# Reading an Interface on Cytochrome b562 from Vibrio

Target: MIRAMTVFLIGITMASSVWAHGDLGDTMKQMKSAFRDAAQAKSVASMKAAVADLSTLVEQSKHHEYDGDDLTAYHKGLQELTQALDTVQSDLDNNQLEQAKNDLRKVDDLRREYHKKTR

Starting binder, the first template: ETEIERMADSGDPVLIYLAYRIVDDELEDRIEAGGESAEEDRRAYEALERLQENGSEEEVAARIRALLD

Predicted structure:
């Protein structure tokens, strides 16, 4: 178990070290794809899947190294994005697909603000 | 007839706006890529944003369909 965890962490670390900028770009591309899936979802179930993907990607972004003078804005943006996603998830838990789509707009606004700040 | 086209044609302001956001993202990606169509893509991007701000939902929907062709 410990060796398996070490190999996993070392593999992630080496990939992050070599692909750090590519990983960040891939995360942003994946967020766009997850947003598109959520926006196009025709059922609560399919939208939940896409929103879960968005939430995972936001959580992964919280674990990236912070580096530079915009650290506070970086973490504040991710917290706001998490809260907006929680609202959409609550809508979906209540089978409110139309409201979830409405609230998804704020998620996308915050995603775009976050993307601008990390460039 | 993609789902984006269906959203644009839905008559629902929320779905039309979300379709707009998807197309807006795609145009931004094409502009950033800097291909031979980048100037045309930038003009399309700016025209679509102006239309979303100042036009009717039906005009936005029609523009989205034209861009997806």
């Amino acid at each position: 178990m410990i060796r398996a965890m070490t190999v996993f962490l070392i593999g992630i670390t080496m990939a992050s070290s070599v692909w750090a900028h590519g990983d960040l770009g891939d995360t942003m591309k994946q967020m766009k794809s997850a947003f598109r899936d959520a926006a196009q979802a025709k059922s609560v179930a399919s939208m939940k899947a896409a929103v879960a993907d968005l939430s995972t990607l936001v959580e992964q972004s919280k674990h990236h190294e912070y580096d530079g003078d915009d650290l506070t804005a970086y973490h504040k943006g991710l917290q706001e994005l998490t809260q907006a996603l929680d609202t959409v998830q609550s809508d979906l838990d209540n089978n409110q697909l139309e409201q979830a789509k409405n609230d998804l707009r704020k998620v996308d606004d915050l995603r775009r603000e976050y993307h601008k700040k990390t460039r | 007839e993609t789902e984006i086209e269906r959203m644009a044609d839905s008559g629902d302001p929320v779905l039309i706006y979300l379709a707009y956001r998807i197309v807006d993202d795609e145009l931004e990606d094409r502009i950033e890529a800097g291909g031979e169509s980048a100037e045309e893509d930038r003009r399309a991007y700016e025209a679509l944003e102006r239309l979303q701000e100042n036009g009717s939902e039906e005009e936005v929907a029609a523009r989205i369909r034209a861009l997806l062709d």

Every structure and every binding outcome below comes from a computer model's prediction, not from a laboratory measurement.

## Met7Asp with Asp25Glu

Problem: In the binder's helix 1, Met7Asp replaces an oily side chain with an acidic one. In helix 2, Asp25Glu keeps the acid but lengthens it. How does this candidate compare with the template?

Solution: Computed binding goes down sharply, and the template stays as it was. Met7 packs against the target's Ala39 and Gln40, while Asp25 touches Lys32 and forms salt bridges with Arg111 and Arg112, close to the like-charged Asp108. The candidate has no reliable modelled placement. Charge at position 7 probably suits Ala39 poorly, but the two mutations cannot be separated.

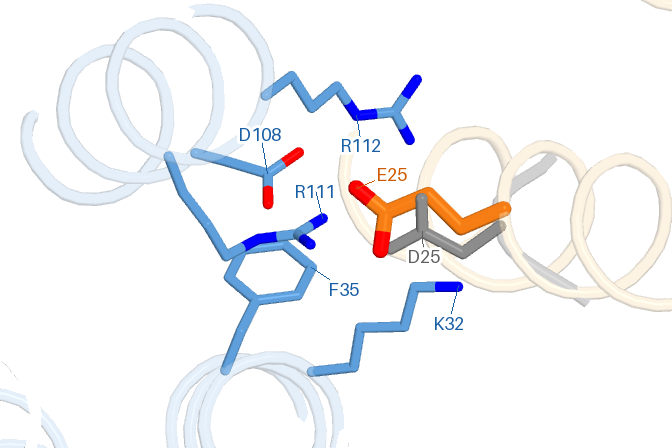
Asp25Glu laid onto the template's pose, old side chain gray, new one orange, and target residues Lys32, Phe35, Asp108, Arg111 and Arg112 blue. Each close-up shows one of several predicted models, with close polar atoms joined by dashes; the text counts only contacts that most of the models share.

## Arg21Glu

Problem: Arg21 sits in helix 2 of the binder. Arg21Glu reverses its charge and changes nothing else. What happens to the predicted affinity?

Solution: It is far lower, so Arg21 remains. In the template, this arginine forms salt bridges with the target's Asp108 and Asp109, packs on Phe35, Asp108 and Arg112, and makes a hydrogen bond to Arg112 through its backbone. With glutamate, the model finds no dependable pose. A likely reason is that a negative side chain would repel the two aspartates.

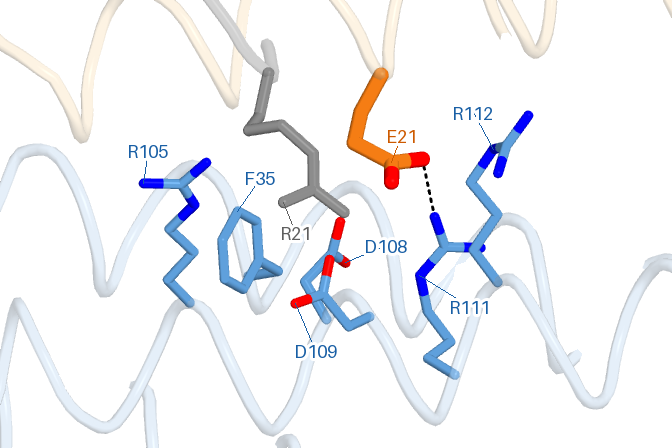
Arg21Glu beside target residues Phe35, Arg105, Asp108, Asp109, Arg111 and Arg112.

## Asp12His with Val14Leu

Problem: Asp12His changes a loop residue of the binder, and Val14Leu enlarges an oily side chain early in helix 2. Does the pair help, hurt or make no difference?

Solution: The modelled interaction gets much weaker, and neither mutation is adopted. Asp12 has no lasting contact with the target in the template, whereas Val14 packs on Lys101, Asn102 and Arg105. The candidate's placement is too uncertain to show new contacts. The old contacts don't explain so large a drop, nor which mutation causes it.

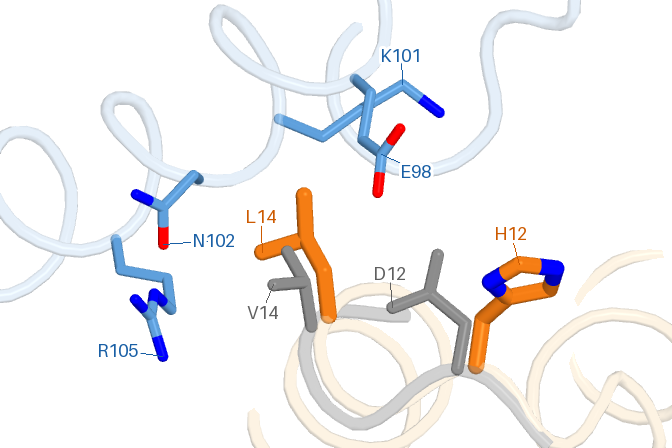
Val14Leu and Asp12His laid onto the template's pose, near target residues Glu98, Lys101, Asn102 and Arg105.

## Arg6Lys

Problem: Arg6Lys, in the binder's helix 1, exchanges one positive side chain for another. Is the difference enough to move the prediction?

Solution: Predicted affinity is essentially level, and the template keeps Arg6. The arginine only grazes the target's Lys42; the lysine sits near that same residue with matching charge. Elsewhere, Arg21 loses its backbone hydrogen bond to Arg112 and comes close to Arg111. Position 6 probably matters little here because its charge is conserved and its contact was slight from the outset.

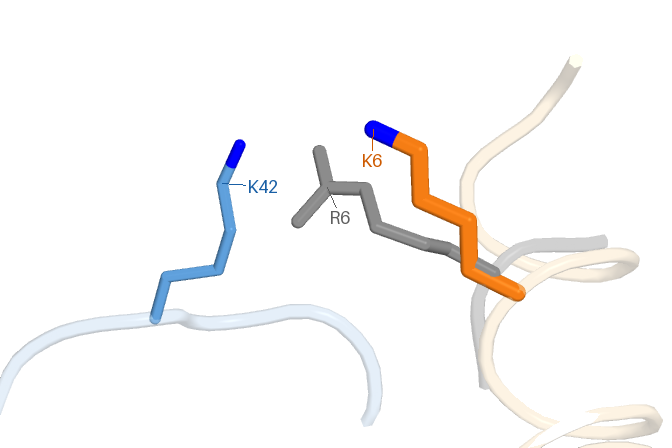
Arg6Lys near target residue Lys42.

## Arg6His with Asp24Tyr

Problem: This candidate puts histidine at position 6 in helix 1 and, through Asp24Tyr, swaps an acid for an aromatic ring in helix 2. Where does computed binding go?

Solution: It goes down, though not drastically, and the template is retained. His6 loses the faint contact with the target's Lys42. Asp24 had a salt bridge with Arg112; Tyr24 packs on that arginine instead. Glu28 gains a salt bridge with Arg112, while Arg21 loses its backbone hydrogen bond there. Tyrosine's lack of negative charge may contribute, but the mutations were made together.

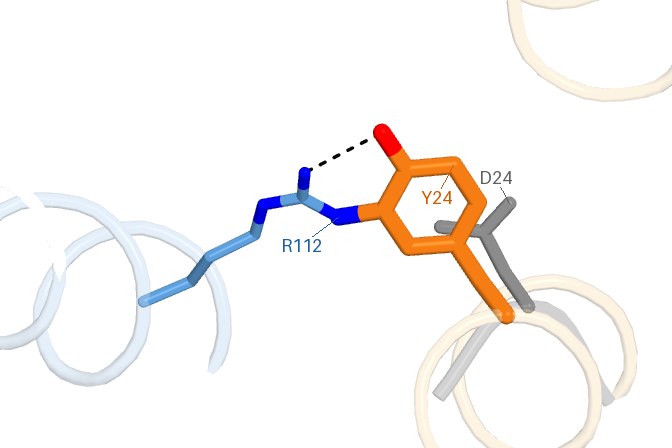
Asp24Tyr at target residue Arg112.

## Arg21Gln

Problem: Arg21Gln returns to helix 2, this time removing the positive charge without reversing it. Is a neutral, polar side chain tolerated?

Solution: No: the modelled interaction is far weaker, and Arg21 stays. The template's salt bridges with the target's Asp108 and Asp109 need a charged partner, which glutamine is not. The model again offers no trustworthy pose. Since both glutamate and glutamine fail alone, the likely requirement at this position is positive charge, not mere polarity.

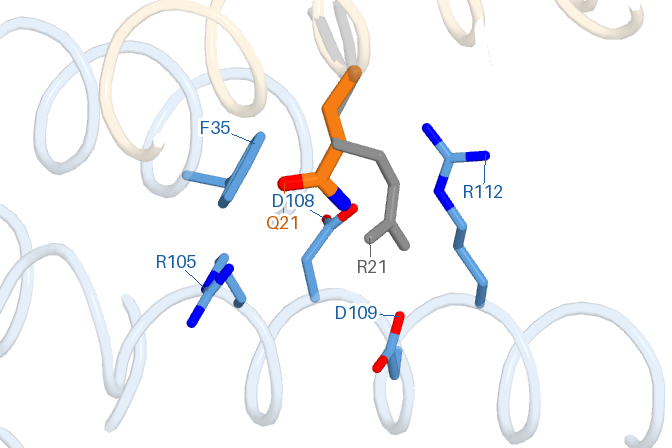
Arg21Gln laid onto the template's pose, with target residues Phe35, Arg105, Asp108, Asp109 and Arg112.

## Leu18Phe with Asp29Pro

Problem: In helix 2, Leu18Phe brings in an aromatic ring and Asp29Pro replaces an acid with proline. What does the prediction make of them?

Solution: Computed binding falls steeply, leaving the template untouched. Leu18 packs on the target's Phe35, Ala39, Lys101, Leu104 and Arg105, and Asp29 forms a salt bridge with Lys32. No firm placement survives in the candidate. Proline commonly disrupts helices and also removes the acid, so it may be to blame, but the phenylalanine is not cleared.

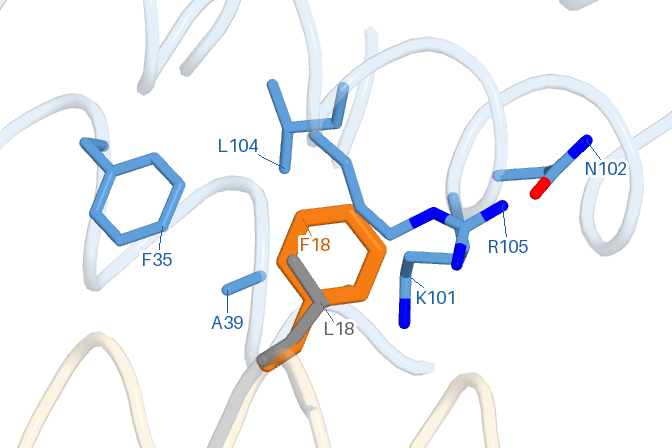
Leu18Phe laid onto the template's pose, among target residues Phe35, Ala39, Lys101, Asn102, Leu104 and Arg105.

## Met7Ser with Leu18Val

Problem: Met7Ser makes a helix 1 residue small and polar; Leu18Val trims an oily one in helix 2. Can the interface spare that bulk?

Solution: Apparently not both at once: predicted affinity is much lower, and the template stands. Met7 covers the target's Ala39 and Gln40, and Leu18 reaches Phe35, Ala39, Lys101, Leu104 and Arg105. The candidate's pose is unresolved. Less oily surface at both positions is a plausible cause, with the share of each unknown.

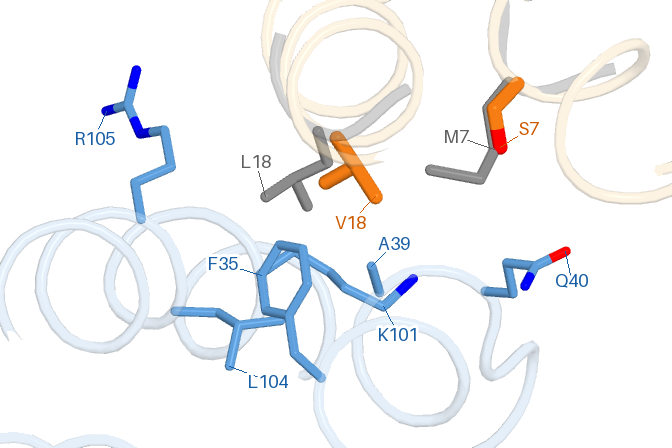
Leu18Val and Met7Ser laid onto the template's pose, with target residues Phe35, Ala39, Gln40, Lys101, Leu104 and Arg105.

## Leu18Gln with Ile22Trp

Problem: Two helix 2 residues change together. Leu18Gln turns an oily side chain polar, and Ile22Trp installs a much larger ring system. How does the candidate fare?

Solution: Its modelled interaction is far weaker, so both original residues remain. Leu18 packs on a group including the target's Phe35, Ala39 and Leu104; Ile22 packs on Arg36, Ala39 and Gln40. The model cannot place the candidate with confidence. Polar glutamine probably suits the oily residues around position 18 badly, but tryptophan's bulk could be equally responsible.

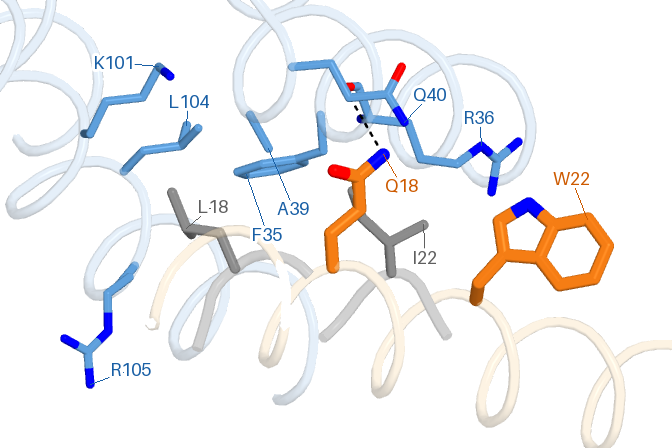
Leu18Gln and Ile22Trp near target residues Phe35, Arg36, Ala39, Gln40, Lys101, Leu104 and Arg105.

## Arg21Glu with Asp25Val

Problem: Arg21Glu appears again in helix 2, now joined by Asp25Val, which replaces an acid with an oily side chain. Does the companion change the picture?

Solution: Computed binding is still far down, and the template does not move. Arg21 loses its charge match with the target's Asp108 and Asp109, and valine cannot form Asp25's salt bridges with Arg111 and Arg112. No settled pose emerges. Arg21Glu is already damaging by itself, so this candidate says little about valine.

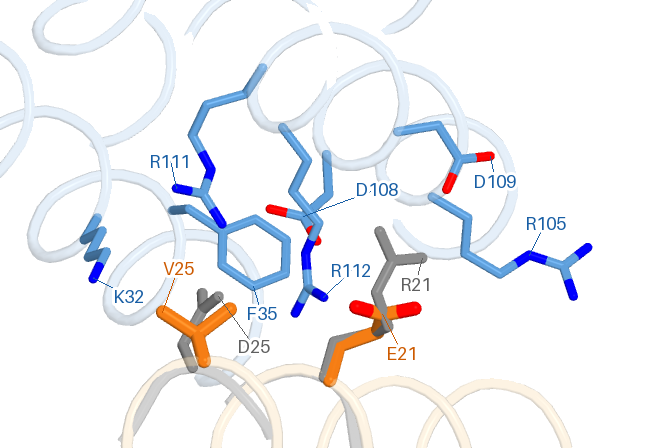
Arg21Glu and Asp25Val laid onto the template's pose, with target residues Lys32, Phe35, Arg105, Asp108, Asp109, Arg111 and Arg112.

## Leu18Trp

Problem: Leu18Trp tests position 18 of helix 2 alone, with a far larger aromatic side chain. Does more surface mean a stronger prediction?

Solution: No, the predicted affinity is lower, and leucine is kept. Trp18 still packs on the target's Phe35, Ala39, Leu104 and Arg105, adds Asp108, and hydrogen-bonds to the backbone of Lys101. Yet Arg21 loses its packing on Phe35 and Asp108 and its salt bridge with Asp109. The larger side chain probably disturbs its neighbour's contacts.

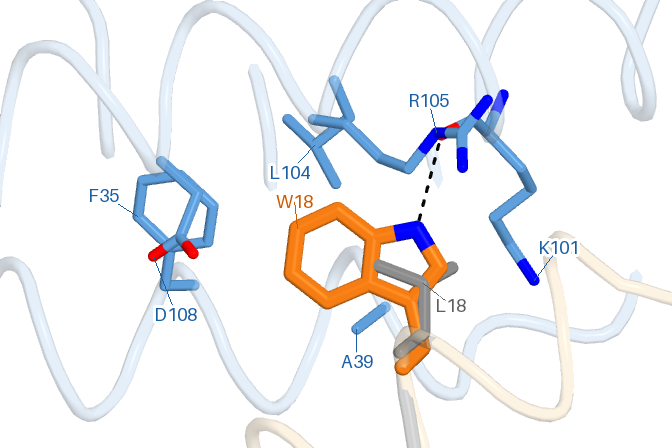
Leu18Trp with the old binder laid onto the new pose, beside target residues Phe35, Ala39, Lys101, Leu104, Arg105 and Asp108.

## Val14Ile

Problem: Val14Ile slightly enlarges an oily residue at the start of helix 2. Is there any gain to be had?

Solution: The modelled interaction is about as strong as before, and the template keeps valine. Ile14 still packs on the target's Lys101 and Asn102 but gives up Arg105. The two side chains are alike in oily character, which may be why the exchange is nearly neutral.

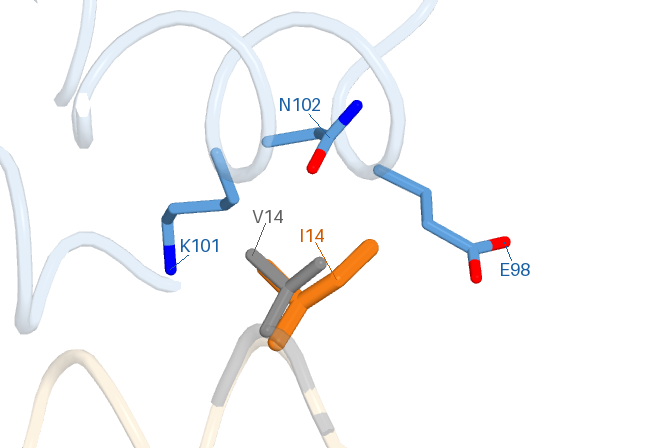
Val14Ile with the old binder laid onto the new pose, near target residues Glu98, Lys101 and Asn102.

## Asp25Ser

Problem: Asp25Ser replaces a helix 2 acid with a small, uncharged, polar residue. What becomes of predicted binding?

Solution: It goes up, and Ser25 enters the template. Asp25's salt bridges with the target's Arg111 and Arg112 disappear, but so does its like charge near Asp108. Ser25 hydrogen-bonds to Arg36 through both side chain and backbone. Glu26 now packs on Arg36, and Glu28 gains a salt bridge with Arg112. Relief from repulsion at Asp108 may outweigh the lost salt bridges.

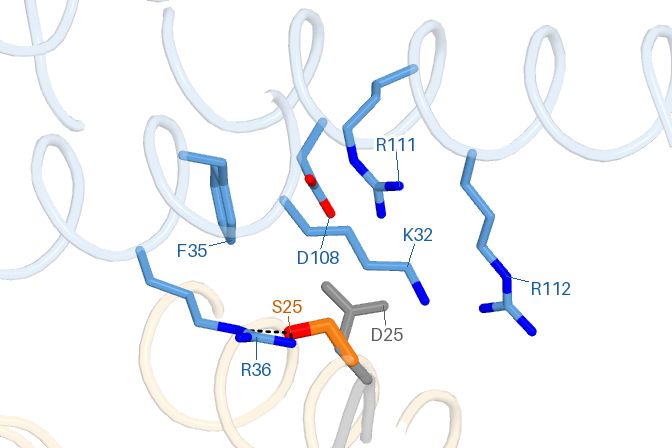
Asp25Ser with target residues Lys32, Phe35, Arg36, Asp108, Arg111 and Arg112.

## Leu15Tyr with Glu26Gln

Problem: Starting from the Ser25 template, Leu15Tyr adds an aromatic ring with a hydroxyl, and Glu26Gln neutralizes an acid. Both lie in helix 2. Does this candidate advance?

Solution: Yes, computed binding goes up again, and both mutations join the template. Leu15 scarcely met the target's Lys101; Tyr15 packs on Lys101 and Glu98 and hydrogen-bonds to Glu98. Gln26 packs on Arg36, just as Glu26 did. Tyrosine's extra contacts are a plausible source of the gain, though the pair was never split.

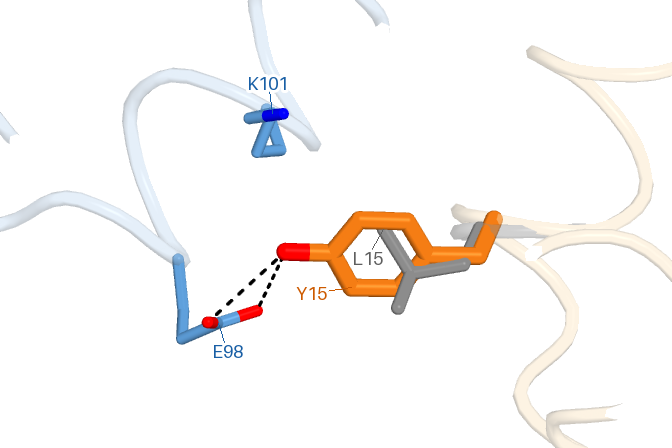
Leu15Tyr at target residues Glu98 and Lys101.

## Glu3Lys with Tyr15Phe

Problem: Glu3Lys reverses a charge in helix 1, while Tyr15Phe removes the new hydroxyl in helix 2. How does the template's rival score in the prediction?

Solution: Its predicted affinity is far lower, so Glu3 and Tyr15 stay. Glu3 forms a salt bridge with the target's Lys42 and packs on Gln40 as well; a lysine there would probably repel Lys42. Phenylalanine cannot make Tyr15's hydrogen bond to Glu98. The pose is lost, and the blame cannot be divided.

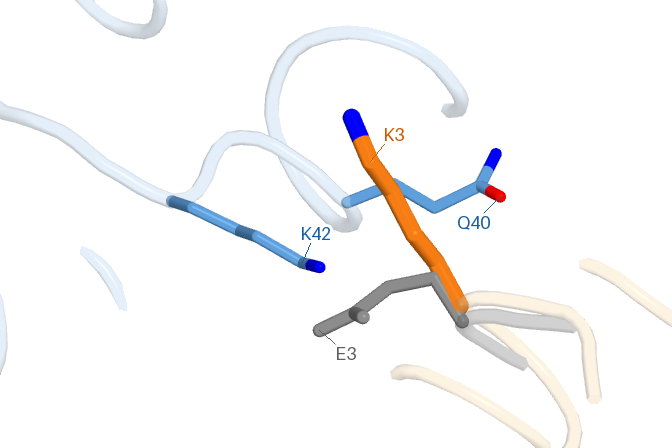
Glu3Lys laid onto the template's pose, near target residues Gln40 and Lys42.

## Leu18Met with Glu32Asp

Problem: Two conservative helix 2 changes arrive together: Leu18Met remains oily, and Glu32Asp remains acidic but shorter. Are they interchangeable with the originals?

Solution: Not in this model, where the interaction gets much weaker; the template holds. Met18 keeps the target's Phe35, Ala39, Leu104 and Arg105 but loses Lys101. Asp32 loses the salt bridge with Lys32, perhaps because it is shorter. Met7, Tyr17 and Gln26 also shed packing contacts. These changes look modest beside the size of the drop.

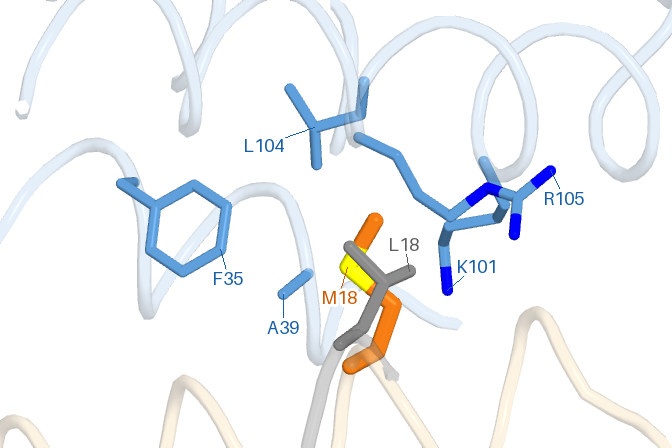
Leu18Met among target residues Phe35, Ala39, Lys101, Leu104 and Arg105.

## Ser25His

Problem: Ser25His puts a larger, ring-bearing polar residue at the helix 2 position that now holds serine. Does it improve on that serine?

Solution: Computed binding is practically unchanged, and Ser25 remains. His25 packs on the target's Lys32 and Phe35 and hydrogen-bonds to Asp108 and Arg111, replacing serine's bond to Arg36. Meanwhile Ile4, Arg21 and Gln26 each lose a packing contact. The gains and losses may roughly cancel.

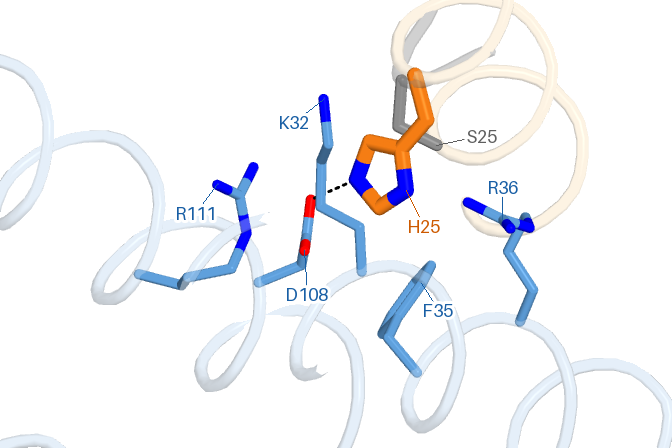
Ser25His with target residues Lys32, Phe35, Arg36, Asp108 and Arg111.

## Ile22Val with Glu49His

Problem: Ile22Val shortens an oily side chain in helix 2, and Glu49His replaces an acid in helix 3. What is the combined effect?

Solution: Predicted affinity is lower, and the template is unchanged. Val22 keeps the target's Arg36 and Gln40 but no longer packs on Ala39. Glu49's salt bridge with Arg112 vanishes, and His49 finds no stable partner. Tyr17 also stops packing on Asp109. Smaller size and lost negative charge are both reasonable suspects.

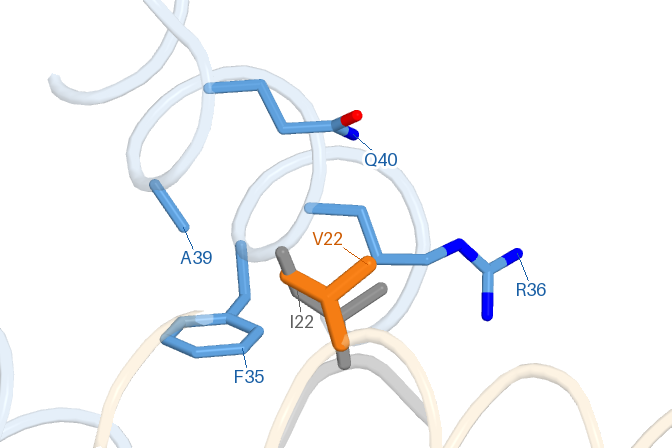
Ile22Val near target residues Phe35, Arg36, Ala39 and Gln40.

## Leu18Phe with Glu28Ala

Problem: Leu18Phe is tried in the current template, this time beside Glu28Ala, which removes an acid from helix 2. Does phenylalanine fare better in this setting?

Solution: The modelled interaction is again far weaker, so Leu18 and Glu28 stay. Leucine's packing runs from the target's Phe35 and Ala39 to Lys101, Leu104 and Arg105. Glu28 has salt bridges with Lys32 and Arg112 that alanine cannot form. With no convincing pose and two mutations, phenylalanine's own effect remains unknown.

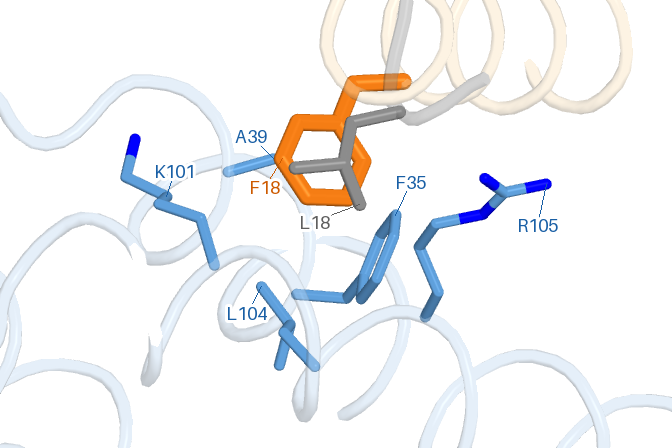
Leu18Phe with target residues Phe35, Ala39, Lys101, Leu104 and Arg105.

## The resulting design

The best predicted design carries Leu15Tyr, Asp25Ser and Glu26Gln, and its computed interface is confident.

Final binder: ETEIERMADSGDPVYIYLAYRIVDSQLEDRIEAGGESAEEDRRAYEALERLQENGSEEEVAARIRALLD

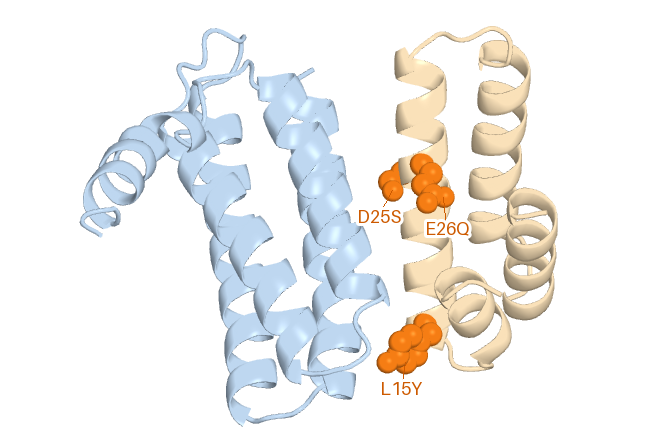
The whole final complex, with the target pale blue, the binder pale orange and the side chains that differ from the start as orange spheres.

## What this target wants from a binder

The predictions favor an oily centre edged with well-placed charges. Position 18 faces the target's Phe35, Ala39 and Leu104, and leucine is the best residue tried there. Tryptophan alone is worse; phenylalanine, valine, glutamine and methionine all fail, but only in company. Oily residues at 7 and 22 also look worth keeping, with the same caution. At 14, valine and isoleucine are about equal.

Position 21 gives the clearest lesson: keep arginine opposite Asp108 and Asp109, since neutral and negative replacements both fail alone. Acids at 3, 24, 28, 32 and 49 pair with the target's lysines and arginines, and the predictions favor leaving them, although no loss was tested singly.

Not every acid helps. At 25, near Asp108, serine is favored over aspartate, and histidine matches serine. At 15, tyrosine beside Glu98 and Lys101 is promising, but its gain came together with Gln26. Position 6 tolerates lysine. Avoid removing Arg21's charge or putting tryptophan at 18, and treat paired failures as warnings, not verdicts on either mutation.